Interviewer: The target is a FAS1 domain of mouse Stabilin-1: KKTVGQILASTEVFTRFETILENCGLPSILDGPGPFTVFAPSNEAVDSLRDGRLIYLFTAGLSKLQELVRYHIYNHGQLTVEKLISKGRVLTMANQVLTVNISEGGRILLGPGGIPVRRVDVPAANGVIHMLEGIL

The starting design is this nanobody: QVQLVESGGGLVQAGGSLRLSCAASGRTSNILAMGWYRQAPGKQRELVAAILAADITNYGDFVKGRFTISRGNAKNTVYLQMNSLSVEDTAVYYCAALAKDSGTLIINDPSSYDYWGQGTQVTVSS

Here is the predicted structure of the unmutated complex.
């Protein structure tokens, strides 16, 4: 069974997020013991960024990229979708609160931007991955 | 590999009440939500009610507080209590389950639901 880091590195739909992880120097942390909960944007999610945000992410300096990546990681447990919904709020590795909401239309949304979750409970040896339709 | 069995449908007079049951069996750990959809002749299938983890519920707009979805003591059974029924509630009511690995995770979209019961007829007479 693959670690979160191995899944992100070997899965076609996560190649953009893996590139972001590599550029910020963090990919090896997700091979560690965890357990981690990782909110991983799909390639489509990364490619849908507008107004130069993708360019900004790769040019804003290492600290900003690391902060963004850390906001996508919960490093204190394996939170299945049931646990996420029940808690309603989690403190990410960026020391920022990530809210969990259900929209009127029945979508699971994360963060102040209302980012929809596309796939839940992708299992890893050291955690769980939830795939997003946007960047938090 | 989830089977859903509905019960509780039938004929009821307008203003009356009816309680539907749905029992799930099989690999129920993969279920994200269970709920009820209905389909009247000539109409599209529409959400009646759904229940998720932590008993969070979602209702179709037409329900207007008249129906309540709940989960039984056995987590694999859901109920739909229908009060103040009118002839417009006449339809086939389907139990449905949304899997965690479904292609879409939209509770109000019937295409997100992977498992369906055979349906139970509810007929409201005036």
């Amino acid at each position: 069974k693959k670690t979160v880091g191995q899944i992100l590195a070997s899965t076609e739909v996560f190649t953009r997020f893996e590139t972001i992880l590599e550029n910020c120097g963090l990919p090896s942390i997700l091979d560690g013991p965890g357990p981690f909960t990782v909110f991983a944007p799909s390639n489509e999610a990364v490619d849908s960024l507008r107004d130069g945000r993708l360019i900004y992410l790769f040019t804003a300096g290492l600290s900003k990229l690391q902060e963004l990546v850390r906001y996508h990681i919960y490093n204190h447990g394996q939170l299945t979708v049931e646990k996420l919904i029940s808690k309603g709020r989690v403190l990410t590795m960026a020391n920022q609160v990530l809210t969990v909401n259900i929209s009127e239309g029945g979508r699971i949304l994360l963060g102040p931007g209302g980012i929809p979750v596309r796939r839940v409970d992708v299992p890893a040896a050291n955690g769980v991955i939830h795939m997003l339709e946007g960047i938090l | 590999q989830v089977q859903l069995v509905e019960s509780g449908g039938g004929l009821v007079q307008a203003g009356g009440s009816l309680r539907l049951s749905c029992a799930a069996s099989g690999r129920t750990s993969n279920i994200l939500a269970m709920g009820w959809y209905r389909q009247a002749p000539g109409k599209q299938r529409e959400l009646v009610a759904a229940i998720l983890a932590a008993d969070i519920t979602n209702y179709g707009d037409f329900v207007k507080g008249r129906f309540t979805i709940s989960r039984g003591n056995a987590k694999n059974t859901v109920y739909l209590q229908m009060n103040s029924l009118s002839v417009e509630d006449t339809a086939v009511y389907y139990c449905a389950a949304l899997a965690k690995d479904s292609g879409t995770l939209i509770i109000n979209d019937p295409s997100s639901y992977d498992y369906w019961g055979q349906g139970t007829q509810v007929t409201v007479s005036s």

How does it sit on the target?

Designer: Numbering each chain sequentially, L32 in CDR1 and A53, A54 and I56 in CDR2 rest against the target's helical residues V81, E82, S86 and I85. In CDR3, K100 forms salt bridges with target E82 and D121, while residues 105–108 reach target stretches 104–107 and 118–120. All structures and effects here are computed predictions about the interface, not measurements.

Interviewer: What does N58R/L105I do? N58 grazes target E104 and G106, and L105 lies against target R118, R119 and V120.

Designer: It is predicted to be slightly beneficial and becomes the working design. R58 hydrogen-bonds to the backbone of target I102 and S103, while I105 keeps only target V120. Arginine's reach may outweigh the lost packing, but the substitutions aren't separated.

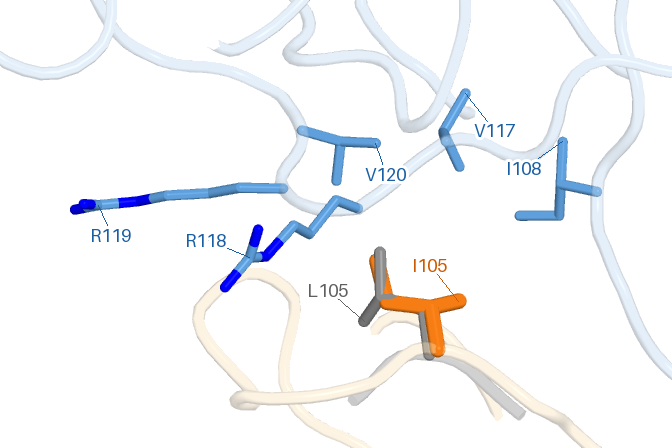
L105I beside target I108 and V117–V120, with the old side chain gray, the new one orange and target residues blue. In every panel, a dashed line is a polar contact in that particular model; a bond that most other predictions lack is treated as absent in the text.

Interviewer: And I106D/I107N? I106 touches target R107, and I107 pairs its backbone with target G106.

Designer: That is expected to reduce affinity greatly, so it is dropped. Neither new residue can be placed reliably. Isoleucine favors an extended backbone, so losing both may undermine the pairing with the target strand.

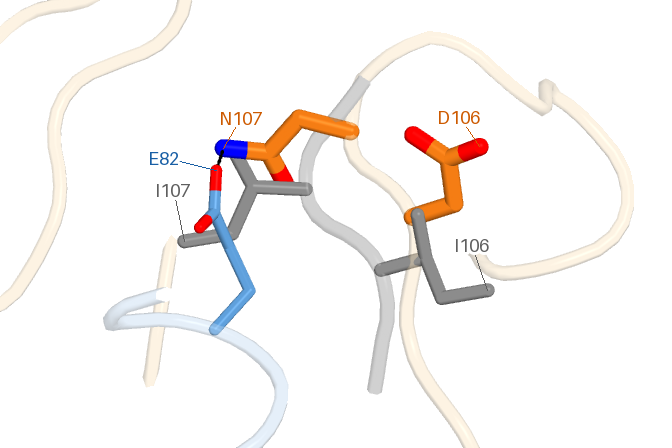
I106D/I107N with target E82, the old binder overlaid on the new pose.

Interviewer: What about I56R/R58Q/I105L? I56 contacts target I85 and I102, R58 bonds to target I102 and S103, and I105 touches target V120.

Designer: A large enhancement of affinity is expected, and this becomes the working design. R56 lies against target I85 and bonds to its backbone, Q58 keeps the bond to target S103, and leucine regains target R118 and R119. Any of the three could contribute.

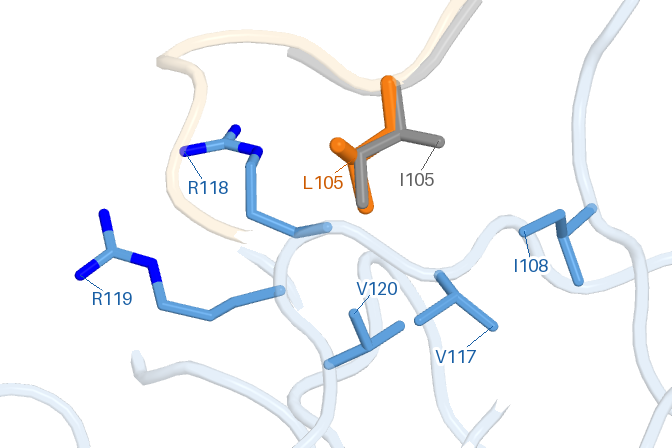
I105L beside target I108 and V117–V120.

Interviewer: A99, in CDR3, has no consistent contact with the target. How does A99S fare?

Designer: It is predicted to be slightly beneficial and joins the working design. Serine makes no consistent contact either, so the contacts don't explain the gain.

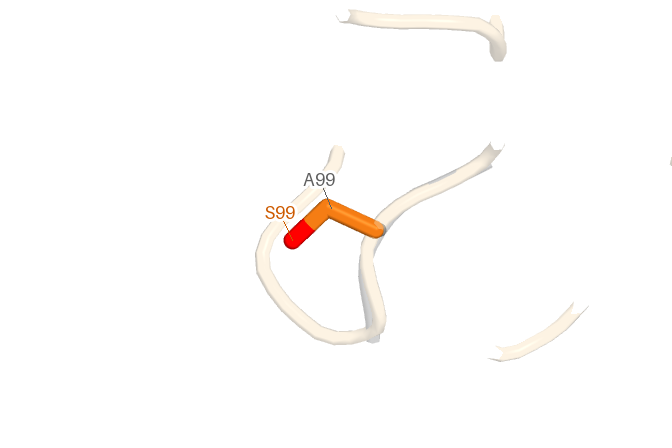
A99S, with no target residue near enough to draw.

Interviewer: Take K100S/L105I. Besides its salt bridges, K100 lies along target V81, V120 and D121, while L105 covers target R118–V120.

Designer: The variant is predicted to be strongly deleterious. Both new side chains only skim the target, although L32 gains target E82 and I85. Serine is short and uncharged, so the lost salt bridges are a likely cause, perhaps compounded by looser packing at 105.

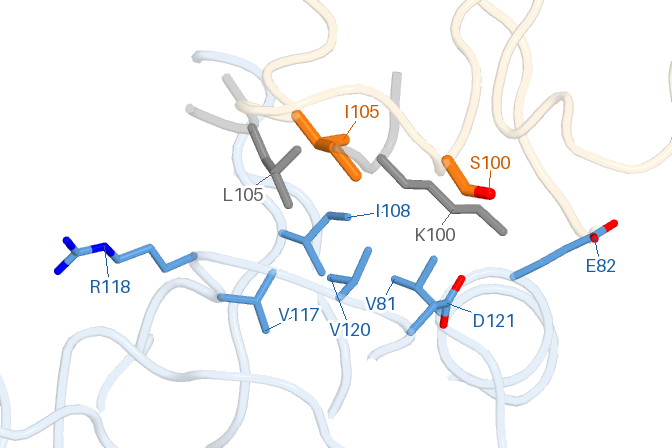
K100S/L105I among target V81, E82, I108, V117, R118, V120 and D121.

Interviewer: And Q58K/D101E/I107F? Q58 bonds to target S103, D101 brushes target R119, and I107 pairs with target G106.

Designer: This is expected to reduce affinity slightly, so the working design stands. K58 keeps its bond and touches target E104, while E101 has no lasting contact. F107 keeps the backbone pairing and adds target I102 and I108. The added packing brings no net benefit, for reasons the contacts leave unclear.

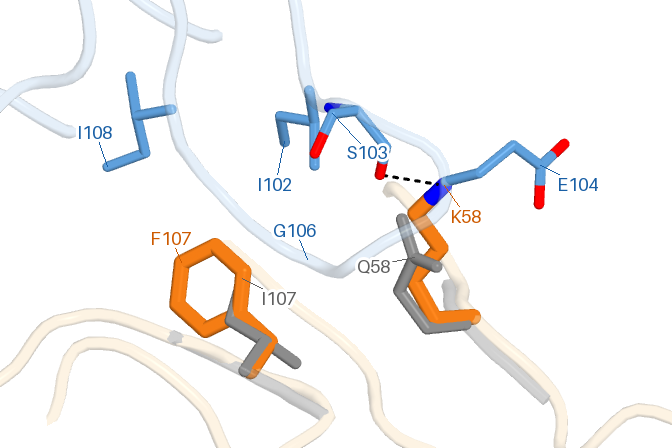
I107F and Q58K beside target I102, S103, E104, G106 and I108.

Interviewer: What of Q58K/K100A? Q58 bonds to target S103, and K100 bridges target E82 and D121.

Designer: Predicted affinity falls sharply. K58 bonds to the backbone of target S103 and E104, but A100 hardly reaches the target. Both variants that remove K100 fare poorly, which suggests its reach and charge matter, though neither changes it alone.

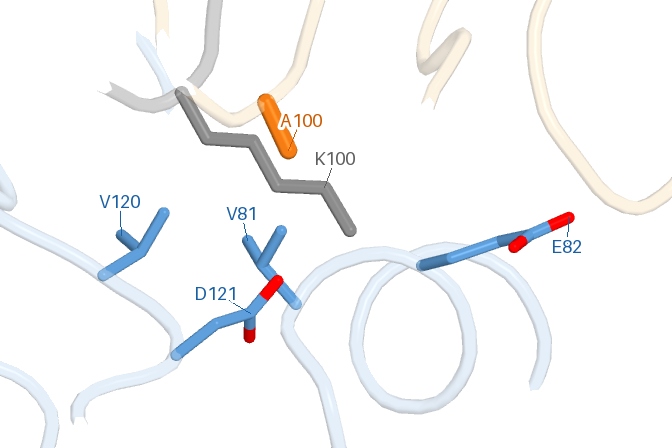
K100A beside target V81, E82, V120 and D121.

Interviewer: How about S102Q/L105F? S102 grazes target R119, and L105 rests on target R118–V120.

Designer: The prediction is strongly deleterious, with no dependable placement for either residue. The aromatic ring may be too bulky for leucine's site, but glutamine's part is unknown.

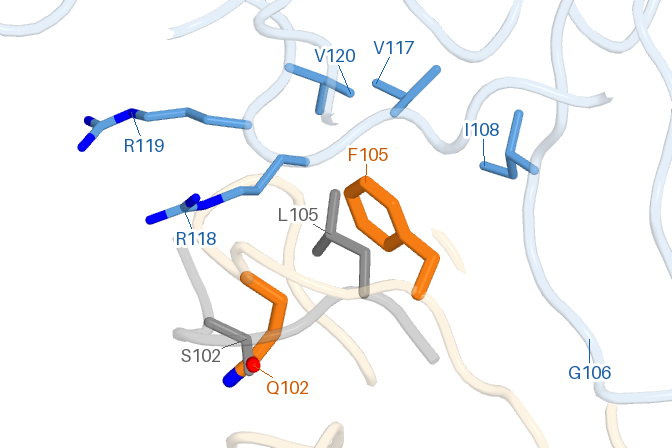
S102Q/L105F with target G106, I108 and V117–V120.

Interviewer: G103 has no persistent target contact in the working design. What does G103W do?

Designer: It is predicted to be neutral, and glycine stays. W103 lies against target R119 and makes a backbone hydrogen bond to it. Those gains may be offset by the cost of fitting a large residue into the loop.

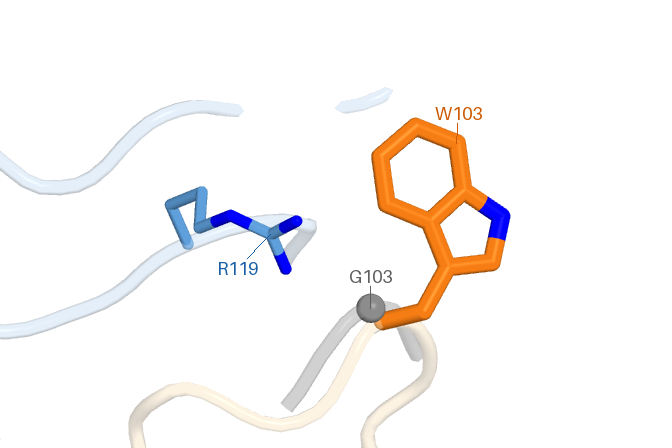
G103W beside target R119.

Interviewer: Consider A54G/Q58R. A54 sits against target S86, and Q58 bonds to target S103.

Designer: It is expected to reduce affinity. R58 touches target I102 and bonds to the backbone of target S103 and E104, but G54 scarcely meets target S86. L32 and A53 also lose target V81 and I85, respectively. A looser fit on the helix may cost more than arginine adds.

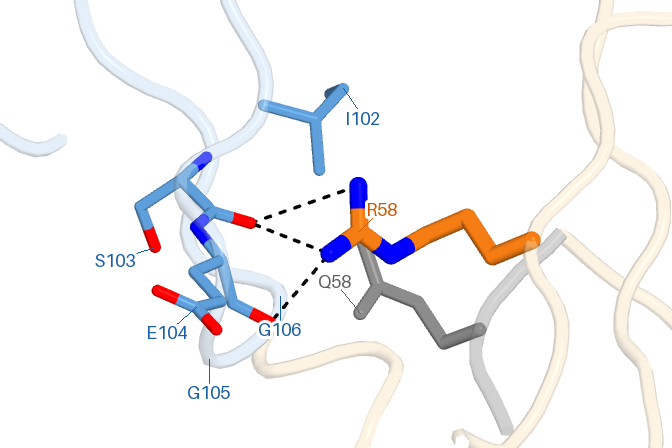
Q58R beside target I102–G106.

Interviewer: And Q58K/S102Y/I107F? The old residues bond to target S103, brush target R119 and pair with target G106, respectively.

Designer: A large reduction in affinity is expected. K58 bonds to the backbone of target I102 and S103, and F107 again adds target I102 and I108. Y102 finds no stable partner, and K100 loses target V120. The earlier variant containing Q58K/I107F suffers only slightly, which casts suspicion on tyrosine, although the two also differ at 101.

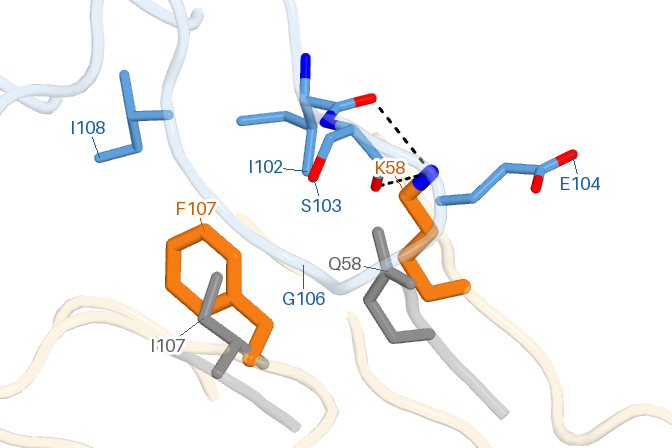
Q58K and I107F near target I102, S103, E104, G106 and I108.

Interviewer: D101 only brushes target R119. What happens with D101Q?

Designer: Predicted affinity is essentially unchanged, so aspartate stays. Q101 has no regular contact, while K100 shifts its packing from target D121 to E82. The negative charge at 101 seems to contribute little.

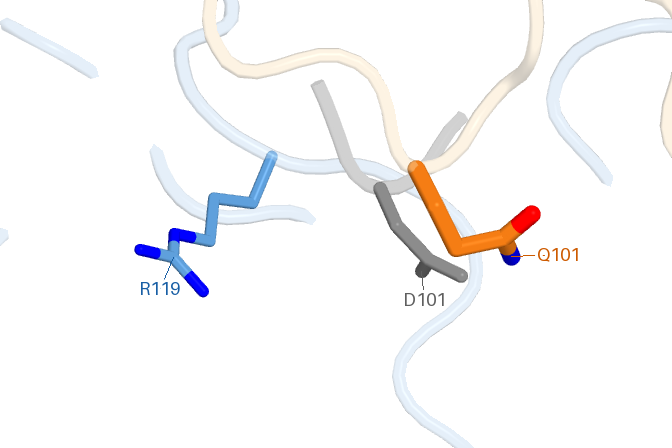
D101Q near target R119.

Interviewer: What about R56I/G103E? In the working design, R56 rests on target I85 without the earlier hydrogen bond, and G103 has no steady partner.

Designer: The pair is predicted to be deleterious. I56 hardly reaches target I85, A53 loses that residue too, and E103 finds no lasting contact. Arginine's long chain may cover the helix better, though glutamate could share the blame.

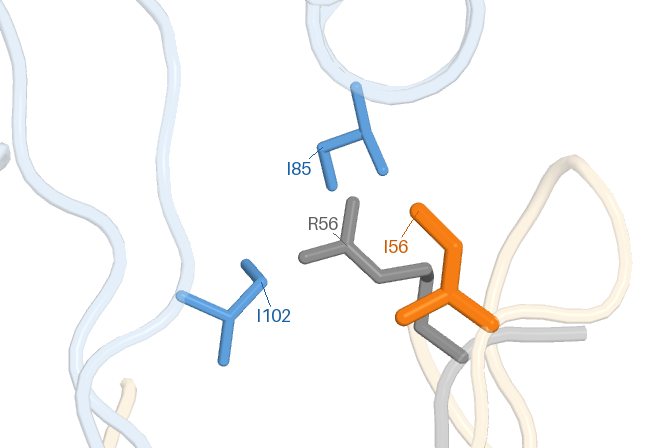
R56I beside target I85 and I102.

Interviewer: And Q58K/I106N? Q58 bonds to target S103, and I106 leans on target R107.

Designer: That is expected to reduce affinity. K58 bonds to the backbone of target E104 instead. N106 bonds to the backbone of target G105 and touches target G106 and R107, while A53 loses target I85. Polar groups must shed water to bond, so the new contacts may not repay the loss of a hydrophobic side chain.

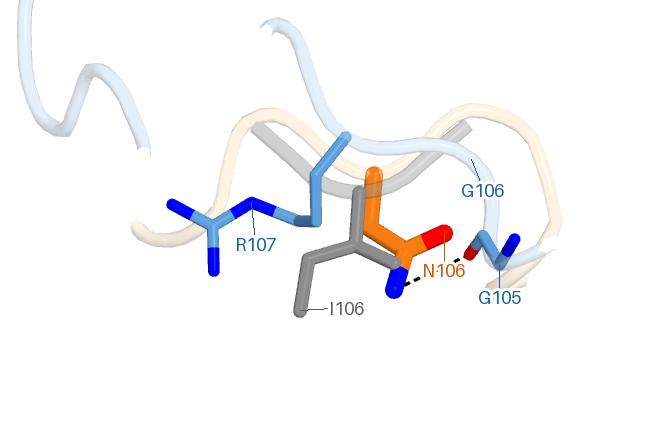
I106N beside target G105, G106 and R107.

Interviewer: Which design comes out best overall?

Designer: The one carrying I56R/N58Q/A99S relative to the start: QVQLVESGGGLVQAGGSLRLSCAASGRTSNILAMGWYRQAPGKQRELVAAILAADRTQYGDFVKGRFTISRGNAKNTVYLQMNSLSVEDTAVYYCAALSKDSGTLIINDPSSYDYWGQGTQVTVSS

Together these substitutions are expected to enhance affinity greatly, with moderate confidence in the modelled interface.

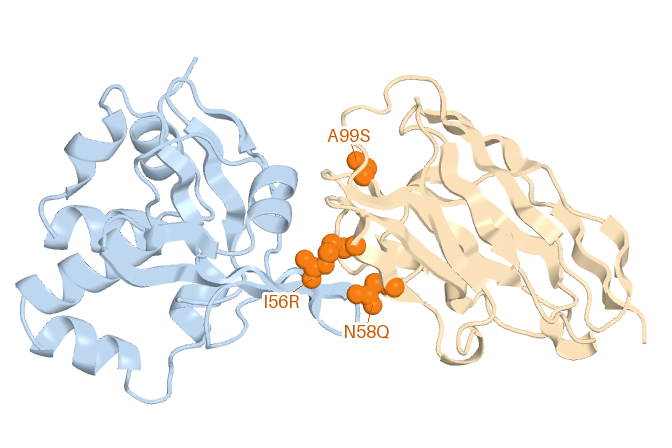
The whole final complex, with the target pale blue, the binder pale orange and side chains that differ from the start as orange spheres.

Interviewer: So what does this target want from a binder?

Designer: The predictions favor a long, positive side chain at binder position 100, between target E82 and D121. They favor leucine at 105 against target R118–V120, and isoleucines at 106 and 107 along target G106 and R107. The target helix is best covered by L32, L52, A53, A54 and a long R56, with Q58 bonding to the backbone of target S103. Serine at 99 helps slightly.

They disfavor shortening K100 or A54, making 106 and 107 polar, and putting aromatic rings at 102 or 105, though each of those warnings comes from combined substitutions. Extra contacts alone are a poor guide, since several variants add them with no predicted gain.